The target is an acylphosphatase from Alphaproteobacteria.

Target sequence: MSETRRVFRITVRGRVQGVGFRAFVAREAGRLALAGWARNCDDGAVEIVAAGPQGALQALVEAARRGPPAGRVDDLRAEETNEAALVERRGDLEF

Starting nanobody, numbered sequentially: QVQLVESGGGLVQAGGSLRLSCAASGFESELHMMAWFRRAPGKEREFVAAILWYGDHTYYTDSVKGRFTISRDHAKNTVSLQMNSLRPEDTAVYYCARSEFISIRPTSEEDYYWGQGTRVTVSA

A model of the two together, with the target as the first chain:
Amino acid sequence: MSETRRVFRITVRGRVQGVGFRAFVAREAGRLALAGWARNCDDGAVEIVAAGPQGALQALVEAARRGPPAGRVDDLRAEETNEAALVERRGDLEF
Amino acid sequence: QVQLVESGGGLVQAGGSLRLSCAASGFESELHMMAWFRRAPGKEREFVAAILWYGDHTYYTDSVKGRFTISRDHAKNTVSLQMNSLRPEDTAVYYCARSEFISIRPTSEEDYYWGQGTRVTVSA
């Protein structure tokens, strides 16, 4: 019936901190019924871990590629990971 | 085990067309890109084109834009490269590649699985 729950780790670089990127991701993840978190990394990246159906995760990757109006995405990489990544929270914006 | 099998290479005159195909099997993840790279005689392998497996995003090196089109067929689990207006400079072994990641800069050779290659020769 439903697809197996999958976990993606998405790393976004560019003008992505201080532009509402994490809030944008949280809104999109909420609309897609995904669980996870987003954080600002010390190197300037935004890191996102999200869990849910494959199709919803693919949609979140696409949304993150576009980003919020004030941002500019210069690079994006997404990889599948496992449930352990969901508990790696450190000052994160949860969703 | 994972396999990538290319087909469609051959000899063609300049201005002609070829269609390359690559069948993938044995992969588990749905999060990936498919790509074509090429190696011309005496040169390093270079990126040609990539496609996001789920989505409409495609990527091309500048020298092939407008002449080459990458596409995929989910039902057959294949990626194709339609090569039009071929030039002698397109002569190379063309390699199919598959990632276990998505990137908007898919030009690095790292972290791809590779096919054996199919030779394309474009005569003047």
């Amino acid at each position: 019936m439903s697809e197996t729950r999958r976990v993606f780790r998405i790393t976004v670089r560019g003008r992505v901190q201080g532009v509402g990127f994490r809030a944008f991701v949280a809104r999109e993840a909420g609309r897609l019924a995904l669980a996870g978190w987003a954080r600002n990394c010390d190197d300037g990246a935004v890191e996102i871990v999200a869990a849910g159906p494959q199709g919803a995760l693919q949609a979140l990757v696409e949304a993150a590629r576009r980003g919020p109006p004030a941002g500019r995405v210069d690079d994006l990489r997404a990889e599948e990971t496992n449930e352990a990544a969901l508990v790696e929270r450190r000052g994160d914006l949860e969703f | 085990q994972v396999q990538l099998v290319e087909s469609g290479g051959g000899l063609v005159q300049a201005g002609g067309s070829l269609r390359l195909s690559c069948a993938a099997s044995g992969f588990e993840s749905e999060l990936h890109m498919m790509a074509w790279f090429r190696r011309a005689p005496g040169k390093e392998r270079e990126f040609v084109a990539a496609i996001l497996w789920y989505g409409d995003h495609t990527y091309y090196t500048d020298s092939v834009k407008g002449r080459f089109t990458i596409s995929r067929d989910h039902a057959k689990n294949t990626v194709s490269l339609q090569m039009n207006s071929l030039r002698p400079e397109d002569t190379a072994v063309y390699y199919c590649a598959r990632s276990e990641f998505i990137s908007i800069r898919p030009t690095s050779e790292e972290d791809y699985y590779w096919g054996q290659g199919t030779r394309v020769t474009v005569s003047a």

All structures and outcomes described here are computed predictions, not laboratory measurements.

## Round 1: I104W/D111G

The starting nanobody, the first baseline, has no reliable placement on the target and so no assignable contacts. What happens when its CDR3 trades Ile104 for tryptophan and Asp111 for glycine?

The pair is expected to reduce affinity. The variant cannot be placed either, leaving the cause unknown.

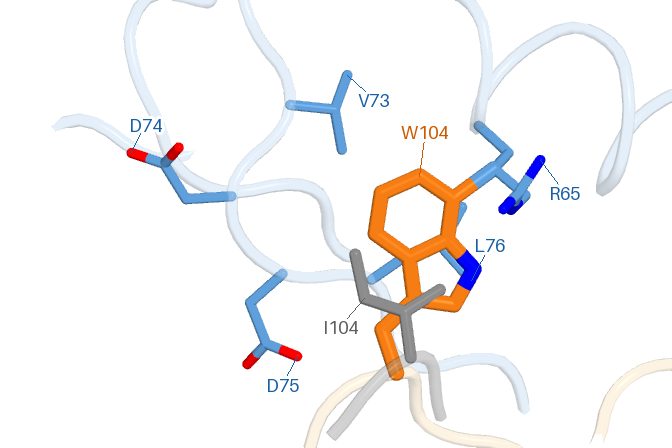
I104W near target Arg65, Asp75 and Leu76, with the old side chain gray, the new one orange and target residues blue. Dashes in these pictures mark polar contacts in a single prediction; the text goes by what most predictions agree on, which may be fewer bonds.

## Round 2: E30S/L31F/Y54S

Binder Glu30 and Leu31 in CDR1 and Tyr54 in CDR2 have no known partners. How do two small serines and an aromatic phenylalanine compare?

Predicted affinity falls, and the baseline stays. No dependable complex emerges to explain the result.

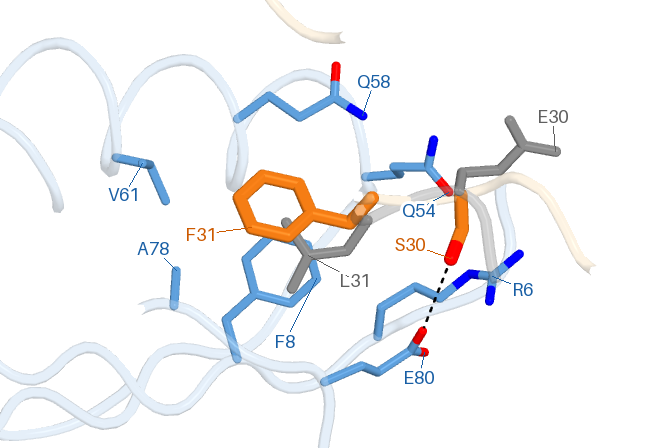
L31F and E30S near target Arg6, Phe8 and Gln54.

## Round 3: F101Y

Phe101, in the binder's CDR3, also lacks defined contacts. Does adding a hydroxyl to its ring matter?

It is expected to reduce affinity and is not kept. With the binding mode unresolved, no structural reason can be given.

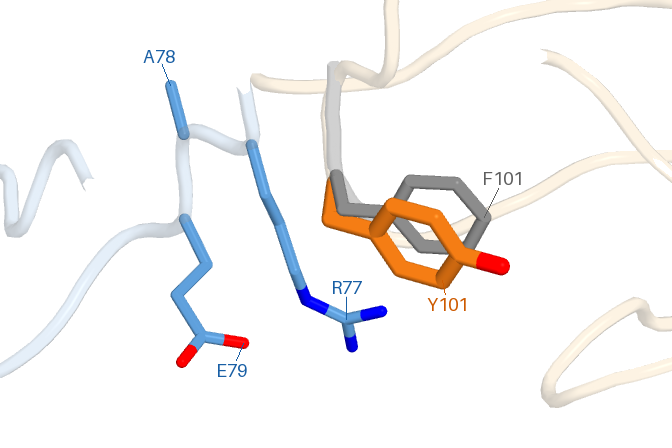
F101Y beside target Arg77, Ala78 and Glu79.

## Round 4: E30Y/I102V

In the still unplaced binder, CDR1's acidic Glu30 becomes tyrosine and CDR3's Ile102 shortens to valine. What follows?

These mutations are expected to enhance affinity greatly, and the variant becomes the baseline. A defined complex appears: binder Tyr30 rests against target Arg6 and Gln54, while binder Val102 forms a main-chain hydrogen bond with the backbone of Ala78, on a target strand. Aromatic packing, an easier fit beside the strand, or both may be responsible.

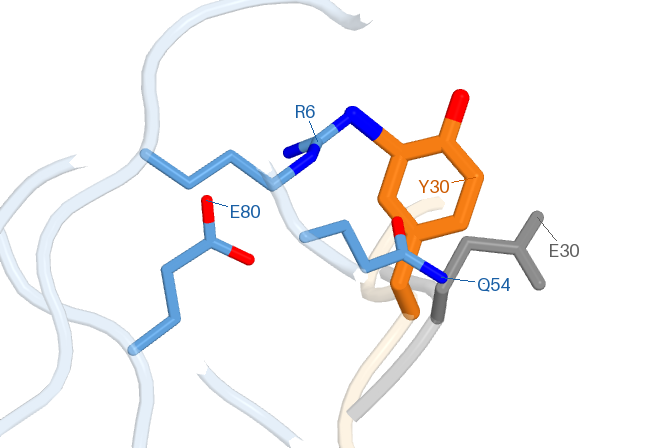
E30Y with target Arg6, Gln54 and Glu80.

## Round 5: V102W

Binder Val102 bonds to target Ala78 backbone to backbone. What is the effect of tryptophan at this CDR3 position?

A steep loss of affinity is predicted, and the nanobody no longer docks convincingly. The bulky indole may hold the backbones too far apart to pair.

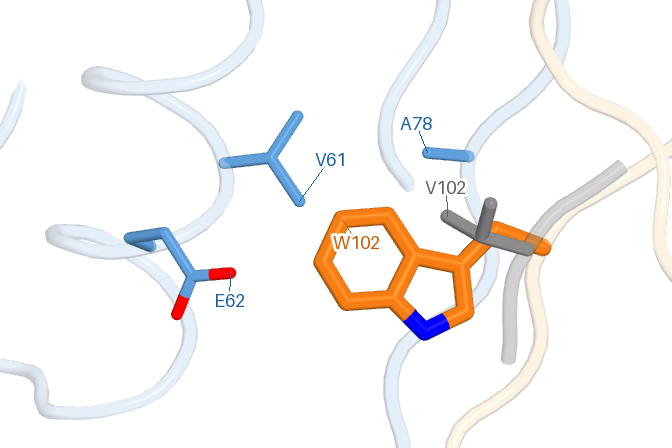
V102W near target Val61, Glu62 and Ala78.

## Round 6: F101Y

In the current baseline, CDR3's Phe101 lies against target Arg77. How does tyrosine fare in this setting?

It is expected to reduce affinity sharply. The binder's position becomes uncertain, and the contacts do not explain why one hydroxyl costs so much.

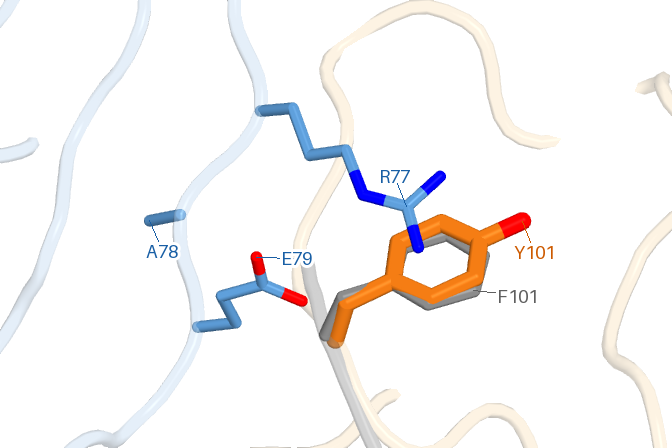
F101Y alongside target Arg77, Ala78 and Glu79.

## Round 7: Y30E/L31W/F101K

In CDR1, Tyr30 touches target Arg6 and Gln54, and Leu31 meets target Phe8, Ala78 and Glu79. CDR3's Phe101 touches target Arg77. What if both aromatics become charged and the leucine becomes tryptophan?

Expected affinity drops a long way, and the defined complex disappears. Repulsion between binder Lys101 and target Arg77, crowding by the tryptophan and lost aromatic packing are all plausible but cannot be separated.

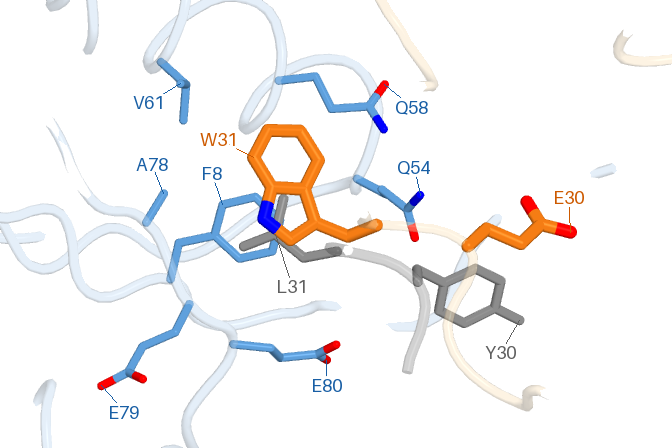
L31W and Y30E near target Phe8, Gln54, Ala78 and Glu79.

## Round 8: I104P/D111R

CDR3's Ile104 nestles against target Arg65, Asp75 and Leu76, pairing backbones with the last. Binder Asp111 forms a salt bridge with target Arg77. What do proline and arginine do here?

Together they are expected to reduce affinity greatly, leaving no trustworthy placement. Proline lacks the amide hydrogen used in strand pairing, and arginine would face a like charge, so either could be responsible.

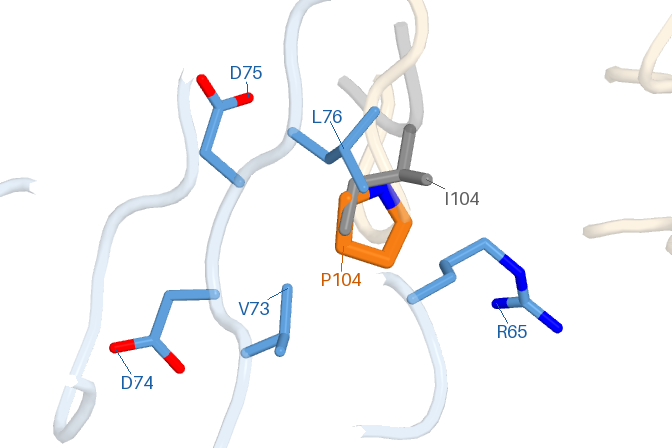
I104P with target Arg65, Asp75 and Leu76.

## Round 9: H57Q/I104W/R105Y

CDR2's His57 hydrogen-bonds to target Glu62 and touches target Arg65. In CDR3, Ile104 lies against target Arg65, Asp75 and Leu76, and Arg105 shares the Asp75 contact. How do a glutamine and two aromatics compare?

Predicted binding is much weaker, with no settled orientation. Tryptophan may be too large for the isoleucine's site, though the other mutations also alter contacting residues.

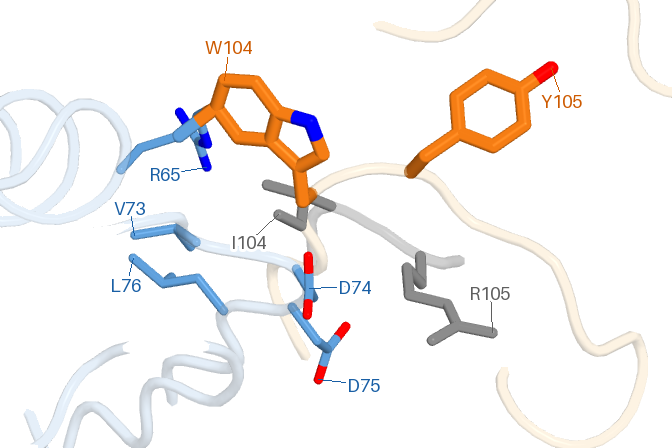
I104W and R105Y near target Arg65, Asp74, Asp75 and Leu76.

## Round 10: V102M

CDR3's Val102, hydrogen-bonded to the backbone of target Ala78, becomes a longer, flexible methionine. Which way does the prediction move?

The mutation is expected to reduce affinity, so valine stays. Methionine keeps the backbone bond and even adds packing against target Val61 and Leu76, so the contacts alone do not explain the loss. Taken with the tryptophan result, it suggests that a compact, strand-favoring residue fits better.

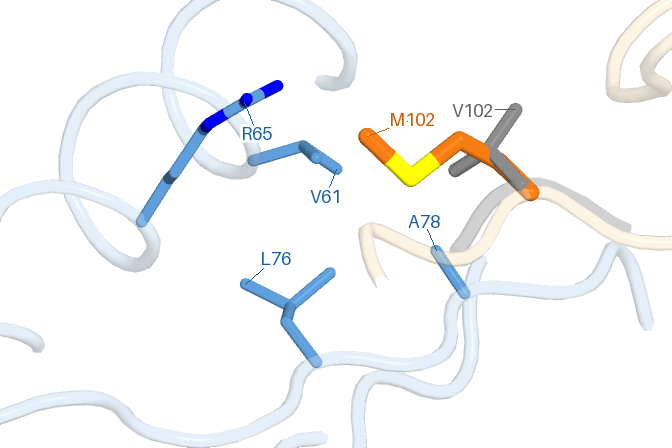
V102M among target Val61, Leu76 and Ala78.

## Round 11: I104E

CDR3's Ile104 contacts target Arg65, Asp75 and Leu76. What does a negative charge do among these neighbors?

Glutamate is expected to reduce affinity severely, and the binder cannot be reliably positioned. This isolated mutation suggests that the site needs nonpolar packing: any attraction to target Arg65 is probably outweighed by burying a charge near target Asp75.

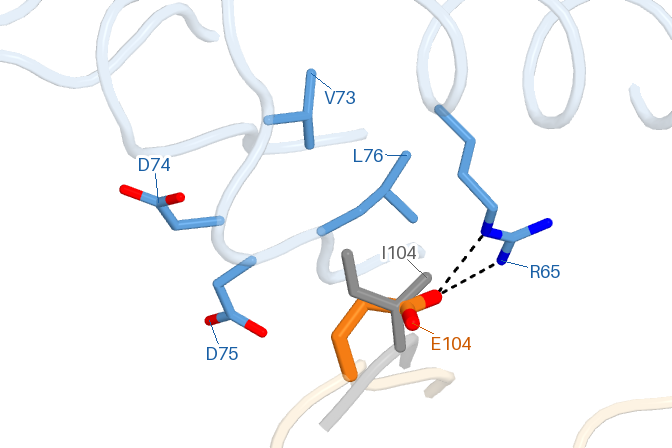
I104E beside target Arg65, Asp75 and Leu76.

## Round 12: Y54L/E100S/R105Y

CDR2's Tyr54 grazes target Gln58. In CDR3, Glu100 brushes target Glu79 and Glu80, while Arg105 leans on target Asp75. What comes of substituting leucine, serine and tyrosine, respectively?

A large reduction in affinity is expected, and no clear complex remains. Losing a positive charge near target Asp74 and Asp75 is one candidate cause, but R105Y is not tested alone.

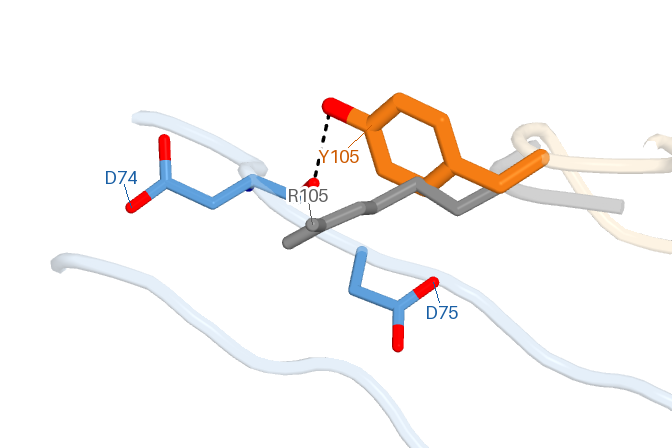
R105Y next to target Asp74 and Asp75.

## Round 13: Y30S/L52W/F101Y

CDR1's Tyr30 rests on target Arg6 and Gln54, CDR2's Leu52 hardly reaches target Glu62, and CDR3's Phe101 meets target Arg77. What happens when the first shrinks, the second grows and the third gains a hydroxyl?

The combination is expected to enhance affinity greatly and becomes the baseline. Binder Trp52 spreads over target Val61, Glu62, Arg65 and Leu76, binder Tyr101 touches target Arg77 and Glu79, and binder Ser30 only skims the old tyrosine's partners. Elsewhere, binder Tyr54 settles against target Gln58, while binder Tyr59 loses its hydrogen bond to target Arg65.

The tryptophan plausibly fills space beside the target's helix, although its effect is not isolated. F101Y alone lowers predicted affinity in rounds 3 and 6, so it may depend on its companions or be a cost they outweigh.

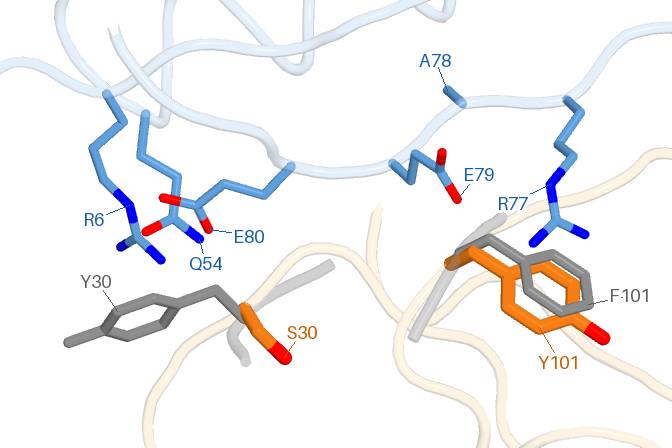
Y30S and F101Y with target Arg6, Gln54, Arg77 and Glu79.

## Round 14: L31H/Y101N

CDR1's Leu31 sits against target Phe8, Ala78 and Glu79, and CDR3's Tyr101 against target Arg77 and Glu79. How do polar histidine and asparagine fare there?

Predicted affinity falls steeply, and the binding mode becomes unclear. Loss of nonpolar packing surface at either position is a likely cause.

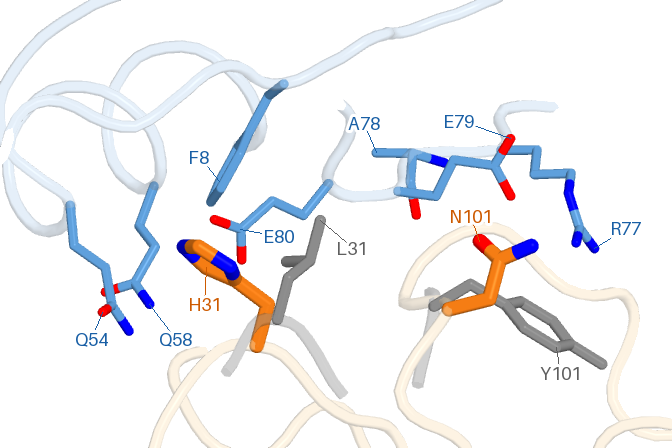
L31H and Y101N, overlaid on the baseline's pose, near target Phe8, Arg77, Ala78 and Glu79.

## Round 15: L31P

What if only binder Leu31 changes, placing proline where CDR1 meets target Phe8, Ala78 and Glu79?

This is expected to reduce affinity, and leucine is retained. Proline still touches target Phe8 and picks up Glu80, but gives up Ala78 and Glu79. Its short ring probably covers the patch less well and may constrain the loop.

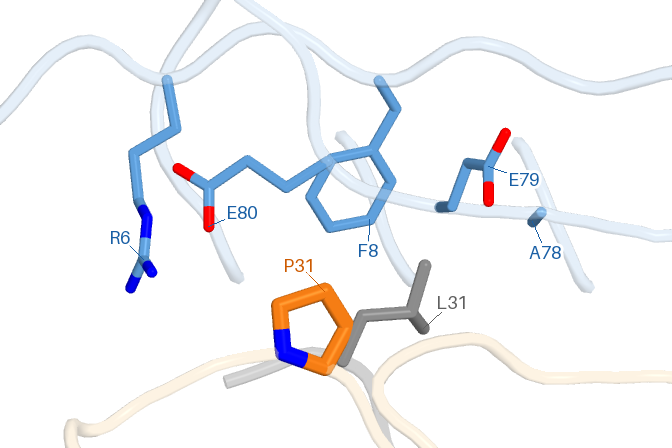
L31P near target Phe8, Ala78, Glu79 and Glu80.

## Round 16: G55K

CDR2's Gly55 makes only glancing contact with Glu62 on the target's helix. What does a lysine side chain change?

Lysine is expected to enhance affinity and joins the baseline. It lies against target Glu62, probably helped by their opposite charges. Binder Tyr54 gains packing and a hydrogen bond with the same glutamate, and binder Ser30 now hydrogen-bonds to target Gln54, although binder Trp52 loses contact with target Arg65. Some of the benefit may therefore be indirect.

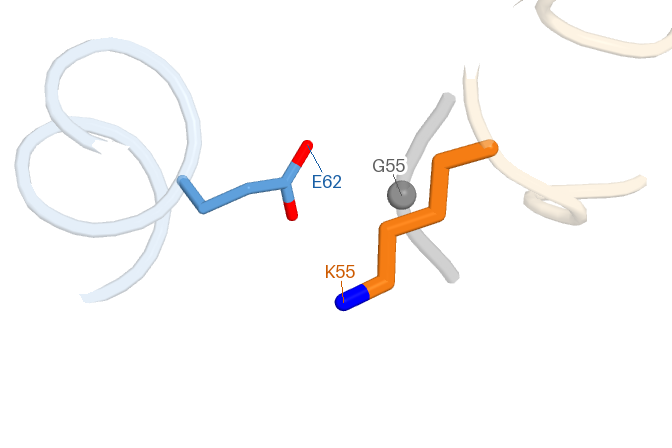
G55K beside target Glu62.

## Round 17: E100T

CDR3's Glu100 lightly touches target Glu79. Does replacing it with neutral threonine matter?

Affinity is expected to stay about the same, so the baseline stands. Threonine's contact is equally marginal, suggesting a peripheral position. A new hydrogen bond between binder Ser29 and target Glu80 brings no clear net gain.

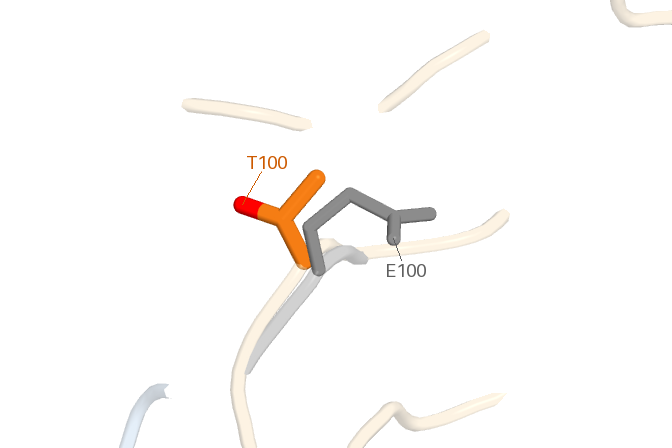
E100T, with no target residue near enough to draw.

## Round 18: E28T/Y54S/H57S

CDR1's Glu28 has no lasting target contact. In CDR2, Tyr54 and His57 both pack against and hydrogen-bond to target Glu62, and also touch target Gln58 and Arg65, respectively. What results from putting small hydroxyl-bearing residues at all three positions?

The set is expected to reduce affinity greatly and is not kept. Binder Ser54 hydrogen-bonds to target Gln58, and binder Ser57 and Tyr59 to target Arg65. These bonds apparently cannot replace the lost packing and hold on target Glu62, though each mutation's share is unknown.

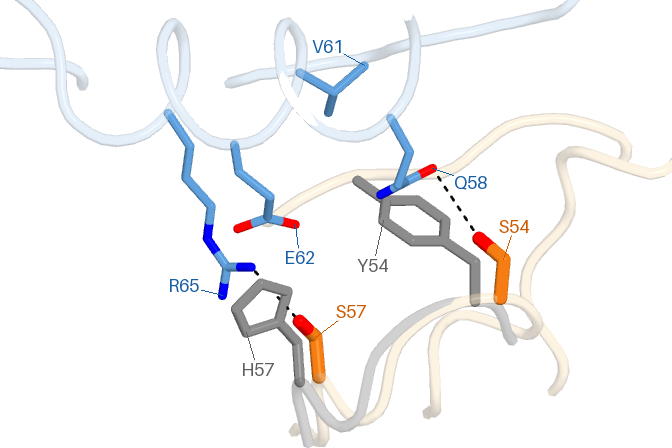
Y54S and H57S with target Gln58, Glu62 and Arg65.

## The final design and the target's preferences

The best design overall comes from round 16. It carries E30S/L52W/G55K/F101Y/I102V, a set expected to enhance affinity greatly over the start, and its interface is confidently predicted.

Final sequence: QVQLVESGGGLVQAGGSLRLSCAASGFESSLHMMAWFRRAPGKEREFVAAIWWYKDHTYYTDSVKGRFTISRDHAKNTVSLQMNSLRPEDTAVYYCARSEYVSIRPTSEEDYYWGQGTRVTVSA

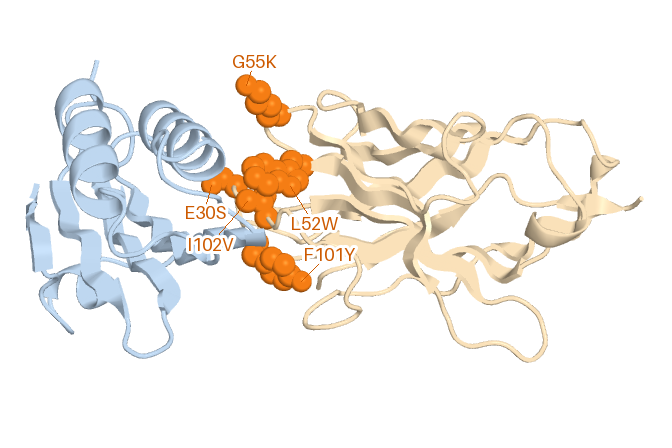
The final complex, with the target pale blue, the binder pale orange and side chains that differ from the start as orange spheres.

The predictions favor a CDR3 that runs along the target's strand, pairing the backbones of binder Val102 and Ile104 with those of target Ala78 and Leu76. Compact valine suits the first position and nonpolar isoleucine the second. Binder Ser103 and Arg105 hydrogen-bond to the target backbone at Leu76 and Asp74. Target Arg77 is met by an aromatic ring at binder position 101 and a salt bridge from binder Asp111.

On the target's helix, the predictions favor substantial CDR2 side chains: Trp52 against target Val61, with polar rings at Tyr54 and His57 and a positive Lys55 gathered around target Glu62. In CDR1, hydrophobic Leu31 covers the patch around target Phe8, and a small Ser30 suffices to hydrogen-bond with target Gln54.

Single mutations argue against long or bulky residues at binder position 102, glutamate at 104 and proline at 31, while position 100 tolerates threonine. With less certainty, because the mutations come in groups, the predictions also disfavor tryptophan or proline at 104, loss of the ring at 101, removal of the original charges at 105 and 111, and serines at 54 and 57.